# Exploring a minibinder's interface with an anti-sigma factor antagonist

The target is an anti-sigma factor antagonist from a Streptomyces species, and the sequence shown may be a single domain of it. Its site spans helices and loops, mixing nonpolar, polar and charged side chains.

Target sequence: MGCIEDLERGEQGVTDDVQRRVVHVGGEMDVDRAPMLRHALHTAITEPGGPAEIVVDLSDLSFCDSSGLSVLVNARPTAAEHGRRISLRNPQPQFRRLLEMSGADALFPITDS

Starting binder, with 81 residues and three helices: PVREAVETFRYIARNAEKSDPETREEIEDYLEFVDSFDRFLKRVARKIPEEEAKELYRLYLKLKKRYERLLEEVEEEERRR

Here is the predicted structure of the unmutated complex.
Amino acid sequence: MGCIEDLERGEQGVTDDVQRRVVHVGGEMDVDRAPMLRHALHTAITEPGGPAEIVVDLSDLSFCDSSGLSVLVNARPTAAEHGRRISLRNPQPQFRRLLEMSGADALFPITDS
Amino acid sequence: PVREAVETFRYIARNAEKSDPETREEIEDYLEFVDSFDRFLKRVARKIPEEEAKELYRLYLKLKKRYERLLEEVEEEERRR
């Protein structure tokens, strides 16, 4: 068993049965709220026995500034250290465009459910 | 920490410089996001070297002027219809 023991990443021939932890983000994410998002992500990332996939549900996020985006980007190395990965789900059209402008869309799998 | 946030800001700004939004809606969204950098920069300016803070502010202004010019171009095209 290697340092990445969960190979359920959608490889052909084996269906992923990846457990998911959903972190819901709503309202407006700004400098005052960014620490709460950081804490929620850290808790999900470090939870003993927690799932390998952490999904950030953006369906109710109406505004996010650079501090909120920075929290998402900066959580990635910590997640990797714990054998976990972060994906984004249901970004609203405005935020999807900001992810694309910032290059963050290249850093995360993004899904629409 | 401040250092990671500054590095993330530089990454975001570099990618934004390469972006090429085409619609009024895209340009306005990008400009709104770039305008939010003002709050970020005010927060970090006193926690980093003065010359670095000036550099980040110049980068912000460069992006802002770029998107303002793109918006002017789209508005000009709309007036010609």

Every structure and binding outcome here comes from computation, not measurement. Each round modifies the best design so far and is compared with it.

## Round 1

Problem: What do E4D and T8N in helix 1 do alongside R43I in helix 2?

Solution: They are predicted to weaken binding and are dropped. Binder Thr8 originally rests against target Ser70, while binder Glu4 and Arg43 graze target Asn74 and Val31, respectively. The variant cannot be placed reliably, and no single swap can be blamed.

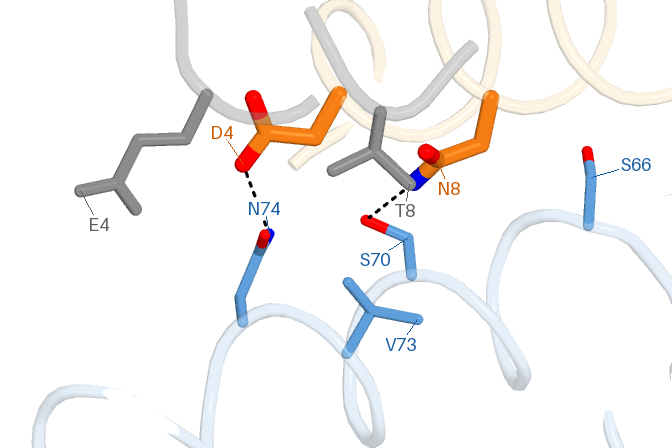
T8N and E4D, with old side chains gray and new ones orange, near target Ser66, Ser70, Val73 and Asn74 in blue. Dashes in these pictures mark polar contacts in a single prediction; the text counts only contacts that most of the models share.

## Round 2

Problem: How does A16E in helix 1 fare with D29F and F40K in helix 2?

Solution: The set is predicted to be damaging and is discarded. Beforehand, these positions meet target Met101, Arg97 and, faintly, Ser66. Afterward, the binder's placement is uncertain. Putting charges at two nonpolar positions may be costly.

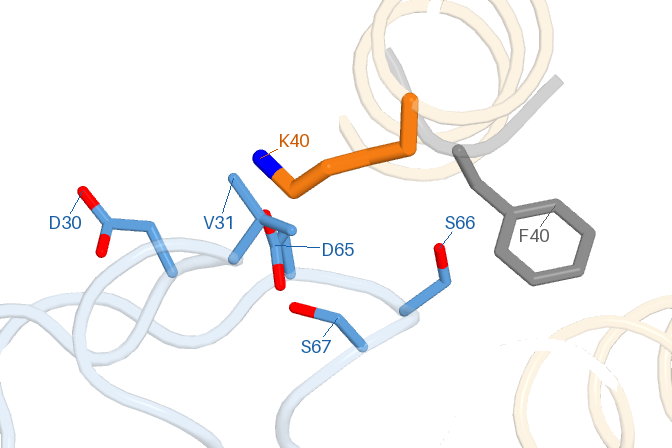
F40K, overlaid on the earlier pose, near target Asp65 and Ser66.

## Round 3

Problem: What follows from D29S alone, in helix 2?

Solution: This swap is predicted to strengthen binding and is kept. Where binder Asp29 leans on target Arg97, serine hydrogen-bonds to it, perhaps through better geometry. Elsewhere, binder Glu4 and Asn15 gain hydrogen bonds to target Asn74 and the Met101 backbone, and binder Tyr11 meets target Ser102.

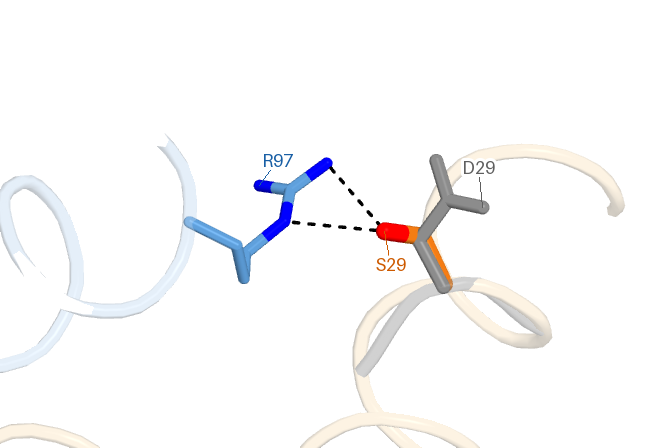
D29S beside target Arg97, with the old binder overlaid on the new pose.

## Round 4

Problem: What happens when E4D accompanies F33Y in helix 2?

Solution: The pair is predicted to diminish binding and is dropped. Binder Asp4 touches target Asn74 without glutamate's hydrogen bond. Binder Tyr33 bonds to the backbone of target Gln94 and Phe95, but binder Asn15 loses its bond to target Met101. The new bonds may not repay these losses and the burial of a hydroxyl.

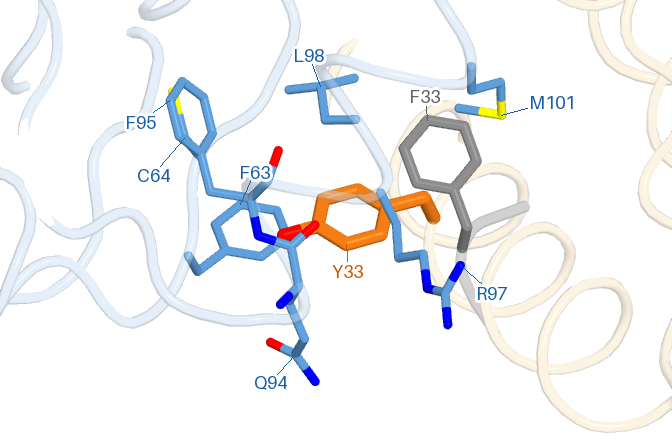
F33Y among target Gln94, Phe95, Leu98 and Met101.

## Round 5

Problem: How does A16M affect the design?

Solution: It is predicted to weaken binding sharply, so alanine stays. Binder Ala16 lightly touches target Met101, whereas the variant has no dependable pose. The longer side chain probably lacks room.

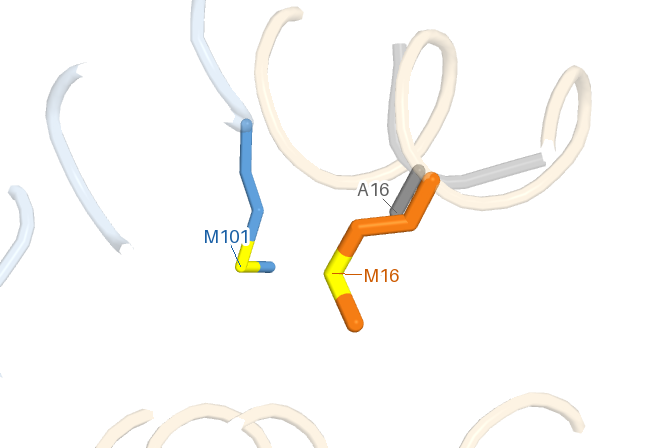
A16M beside target Met101.

## Round 6

Problem: What comes of pairing N15H in helix 1 with F33V?

Solution: Together they are predicted to boost binding, and both carry forward. Binder His15 keeps a hydrogen bond to the target's Met101 backbone and lies against Ser102 and Gly103. Binder Val33 retains phenylalanine's contacts with target Arg97, Leu98 and Met101. Binder Ala16 and Phe37 now press on target Met101, suggesting a closer fit, although binder Glu4 loses its hydrogen bond.

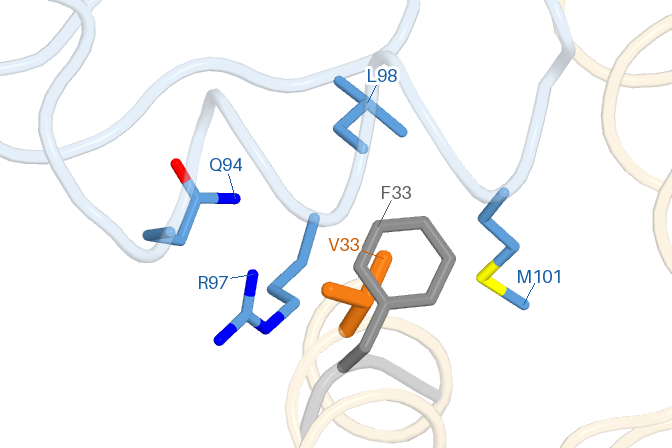
F33V among target Arg97, Leu98 and Met101.

## Round 7

Problem: What is the effect of E4D with S36T and K47R in helix 2?

Solution: The trio is predicted to be advantageous and is retained. Binder Lys47 only grazes target Val31 and Asp32, but arginine forms a salt bridge with Asp32. Binder position 36 still meets target Phe63, and position 4 remains marginal. The bridge is a plausible cause, though it is not tested alone.

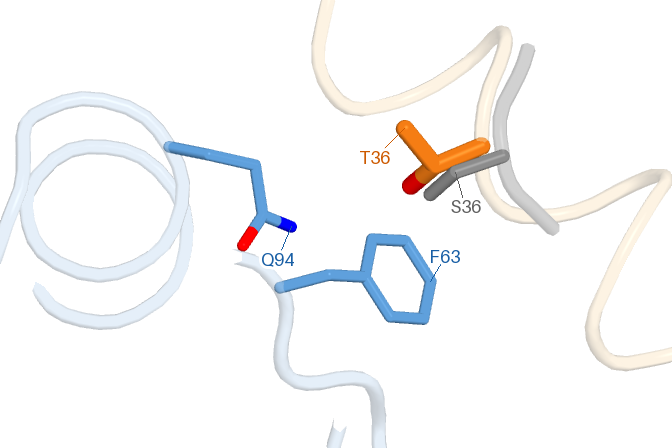
S36T near target Phe63 and Gln94.

## Round 8

Problem: How do D4G and Y11N in helix 1 fare with R39F in helix 2?

Solution: They are predicted to be highly damaging and are rejected. Binder Arg39 pairs with target Glu28 and rests on Phe63, while phenylalanine holds neither. Binder position 11 loses a faint contact with target Ser102. New hydrogen bonds from binder Gly4 and Thr8 to target Ser70 apparently cannot compensate.

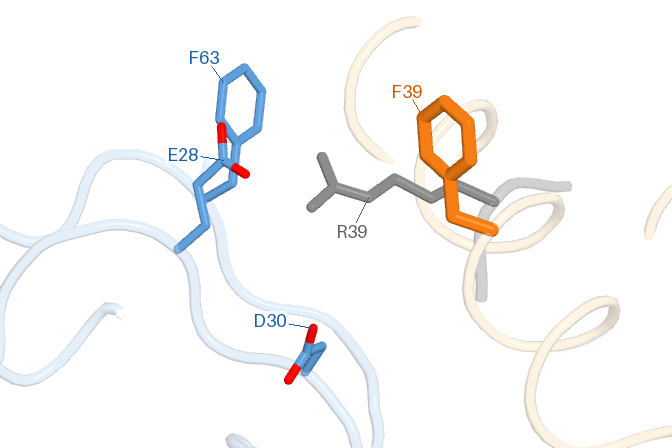
R39F near target Glu28, Asp30 and Phe63.

## Round 9

Problem: What do A5T and I12R do in helix 1?

Solution: These swaps are predicted to diminish binding greatly, and neither stays. The backbone of binder Ala5 bonds to target Ser66, and binder Ile12 nestles among target Ser66, Leu69, Leu98 and Ser102. No reliable complex emerges afterward, possibly because a long, charged arginine suits those leucines poorly.

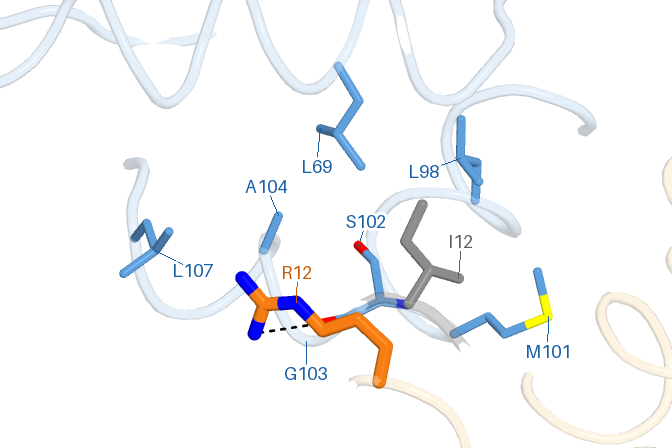
I12R among target Leu69, Leu98 and Ser102.

## Round 10

Problem: What does V2I, early in helix 1, change?

Solution: It is predicted to be tolerated, leaving binding essentially unchanged, and is not adopted. Either side chain only brushes target Val31. A new hydrogen bond from binder Asp4 to target Asn74 brings no evident benefit.

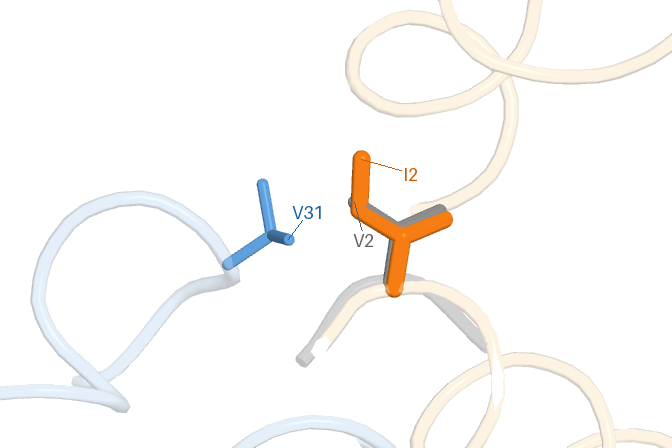
V2I near target Val31.

## Round 11

Problem: How does F9M in helix 1 turn out?

Solution: Methionine is predicted to weaken binding, so phenylalanine remains. Both merely skim target Ser66, but binder Ile12 and Phe37 lose contact with target Leu98 and Met101, respectively. The ring may support the interface indirectly.

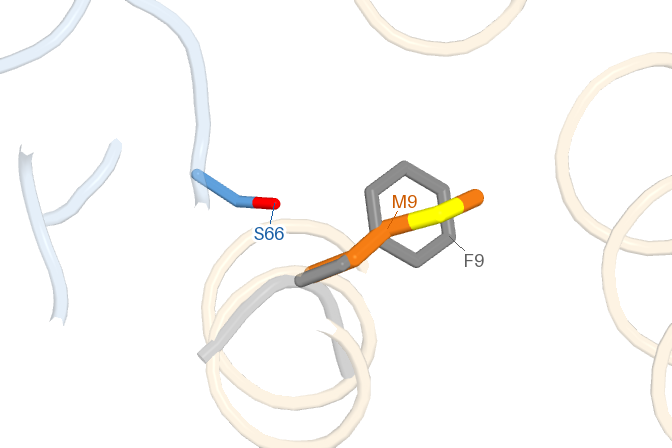
F9M near target Ser66.

## Round 12

Problem: What happens with F9N, R43S and, in helix 3, Y67D?

Solution: The combination is predicted to be severely damaging and is dropped. Binder Arg43 forms a salt bridge with target Asp30, which serine cannot replace. The two aromatics hardly reach the target but may stabilize the binder's fold. The variant's placement is unresolved.

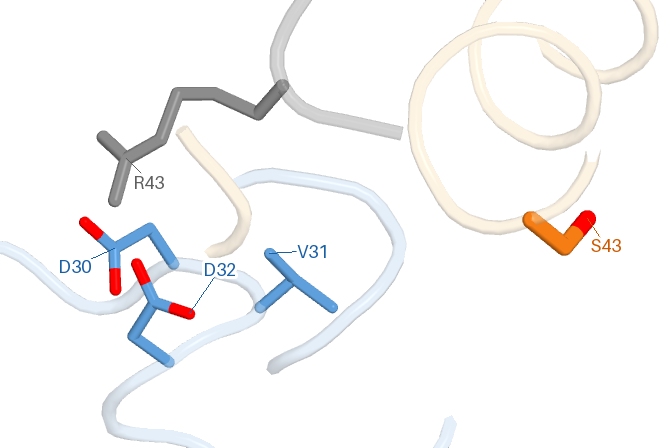
R43S, overlaid on the earlier pose, near target Asp30, Val31 and Asp32.

## Round 13

Problem: What results from T36K and R43Q in helix 2?

Solution: They are predicted to weaken binding greatly and are discarded. The binder sits differently, with its position 36 leaving target Phe63 for Gly103 and a salt bridge to Asp105. Neutral binder Gln43 loses the bridge to target Asp30. Relocating a positive charge may encourage this shift.

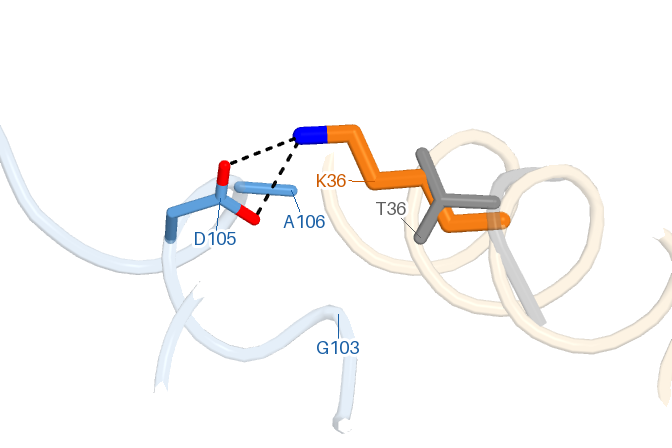
T36K near target Gly103 and Asp105, with the old binder overlaid on the new pose.

## Round 14

Problem: How does helix 1 take D4Q, A5K and F9N?

Solution: This set is predicted to diminish binding steeply and is left behind. Binder Ala5 sits against target Ser66 and Ser67, while the other two positions touch the target lightly. With no trustworthy pose afterward, crowding by lysine and loss of the ring both remain possible causes.

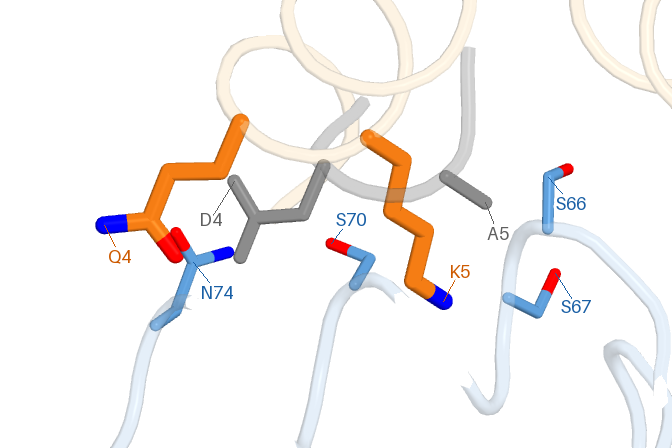
A5K and D4Q near target Ser66, Ser67, Ser70 and Asn74.

## Round 15

Problem: What about F9L with Y30V and R43M in helix 2?

Solution: The swaps are predicted to be very damaging, and none is kept. Beforehand, binder Phe9 skims target Ser66, binder Tyr30 meets target Met101, and binder Arg43 pairs with target Asp30. The variant finds no convincing placement, perhaps from losing both aromatic bulk and charge.

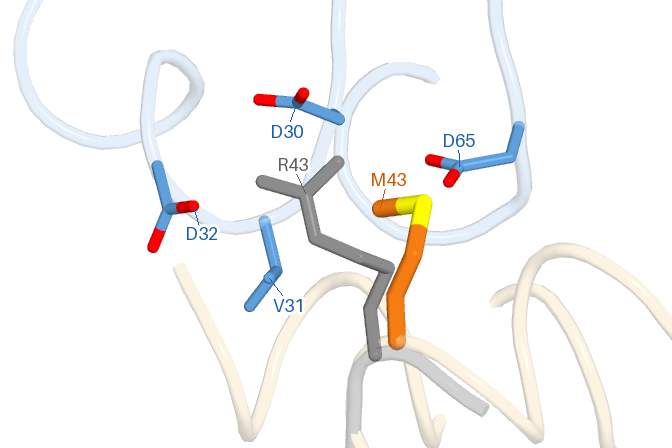
R43M, overlaid on the earlier pose, near target Asp30 and Asp32.

## Round 16

Problem: What follows from P1S at the binder's tip, E32D in helix 2 and Y67G?

Solution: They are predicted to strengthen binding and carry forward. Binder Glu32 has no lasting target contact, but the shorter aspartate forms a salt bridge with target Arg97. Binder Ser1 and Gly67 hold no contact, and binder Val34 and Phe37 release target Met101. The bridge may outweigh these losses, but its effect is not isolated.

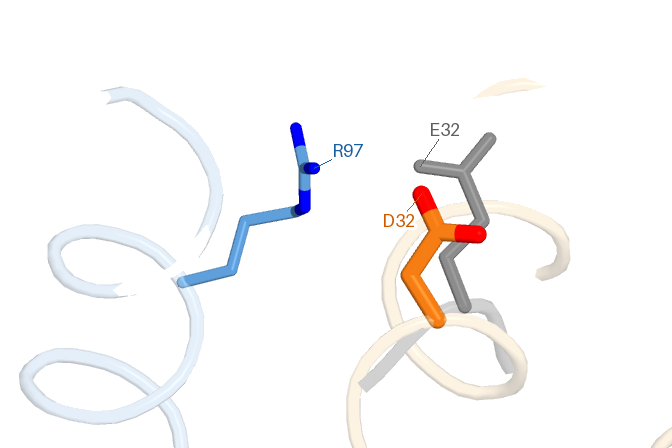
E32D beside target Arg97.

## Round 17

Problem: How do D4N, A16W and R39L fare?

Solution: The three are predicted to weaken binding drastically and are rejected. Previously, binder position 4 bonds to target Asn74, position 16 meets target Met101, and position 39 bridges target Glu28 and Asp30. The new pose is uncertain, with tryptophan's bulk and the missing positive charge both plausible causes.

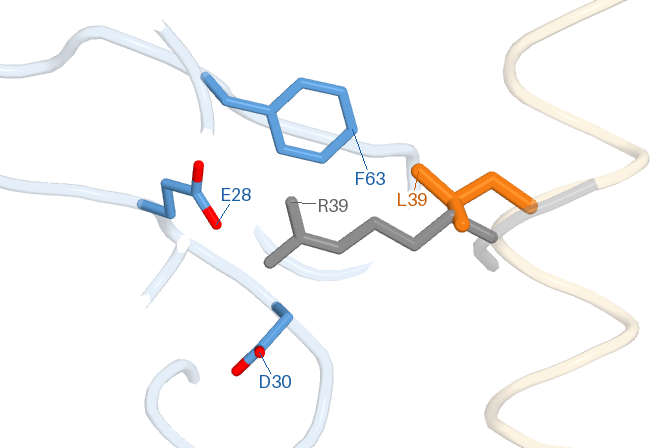
R39L near target Glu28, Asp30 and Phe63.

## Round 18

Problem: What do H15N and R43K do together?

Solution: The pair is predicted to boost binding and is kept. Binder His15 by now only rests on target Ser102, whereas asparagine bonds to the target's Met101 backbone. Binder Lys43 preserves arginine's bridges to target Asp30 and Asp32 and also lies against Asp30 and Val31. Binder Ile12 trades target Leu69 for Met101. Either swap could be responsible.

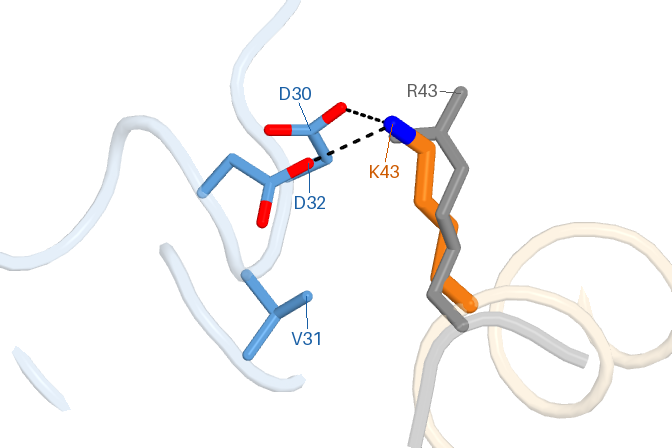
R43K near target Asp30, Val31 and Asp32.

## What the predictions favor

The overall best design comes from round 18 and is predicted to bind far more strongly than the start. It carries P1S, E4D, D29S, E32D, F33V, S36T, R43K, K47R and Y67G.

Final sequence: SVRDAVETFRYIARNAEKSDPETREEIESYLDVVDTFDRFLKKVARRIPEEEAKELYRLYLKLKKRGERLLEEVEEEERRR

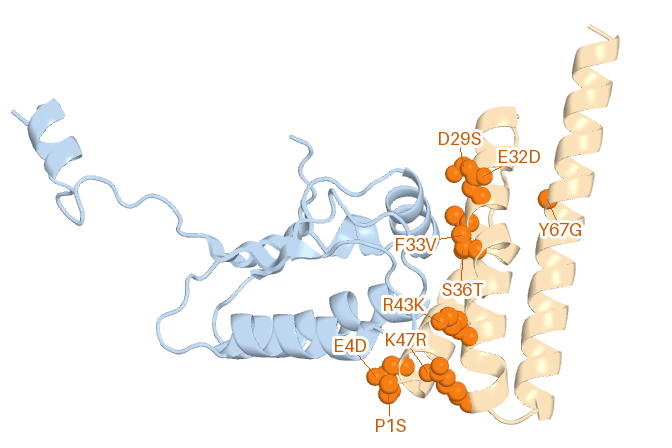
The final complex, with the target pale blue, the binder pale orange and side chains that differ from the start as orange spheres.

The predictions favor nonpolar binder Ile12 and Val33 against target Leu98 and Met101, with small Ala16 alongside and binder Asn15 bonding to the target backbone. Compact binder Ala5 and Thr8 fit around target Ser66, and binder Thr36 covers target Phe63.

Complementary charges complete the modelled interface. Binder Arg39, Lys43 and Arg47 face the target's acidic Glu28, Asp30 and Asp32, while the binder's own Asp32 pairs with target Arg97. Serine is favored over aspartate at binder position 29.

The predictions argue against enlarging binder Ala16 or replacing binder Phe9. Less certainly, since these swaps come in groups, they also disfavor bulk at position 5, charge at 12 or 36, and removing the positive charge at 39 or 43.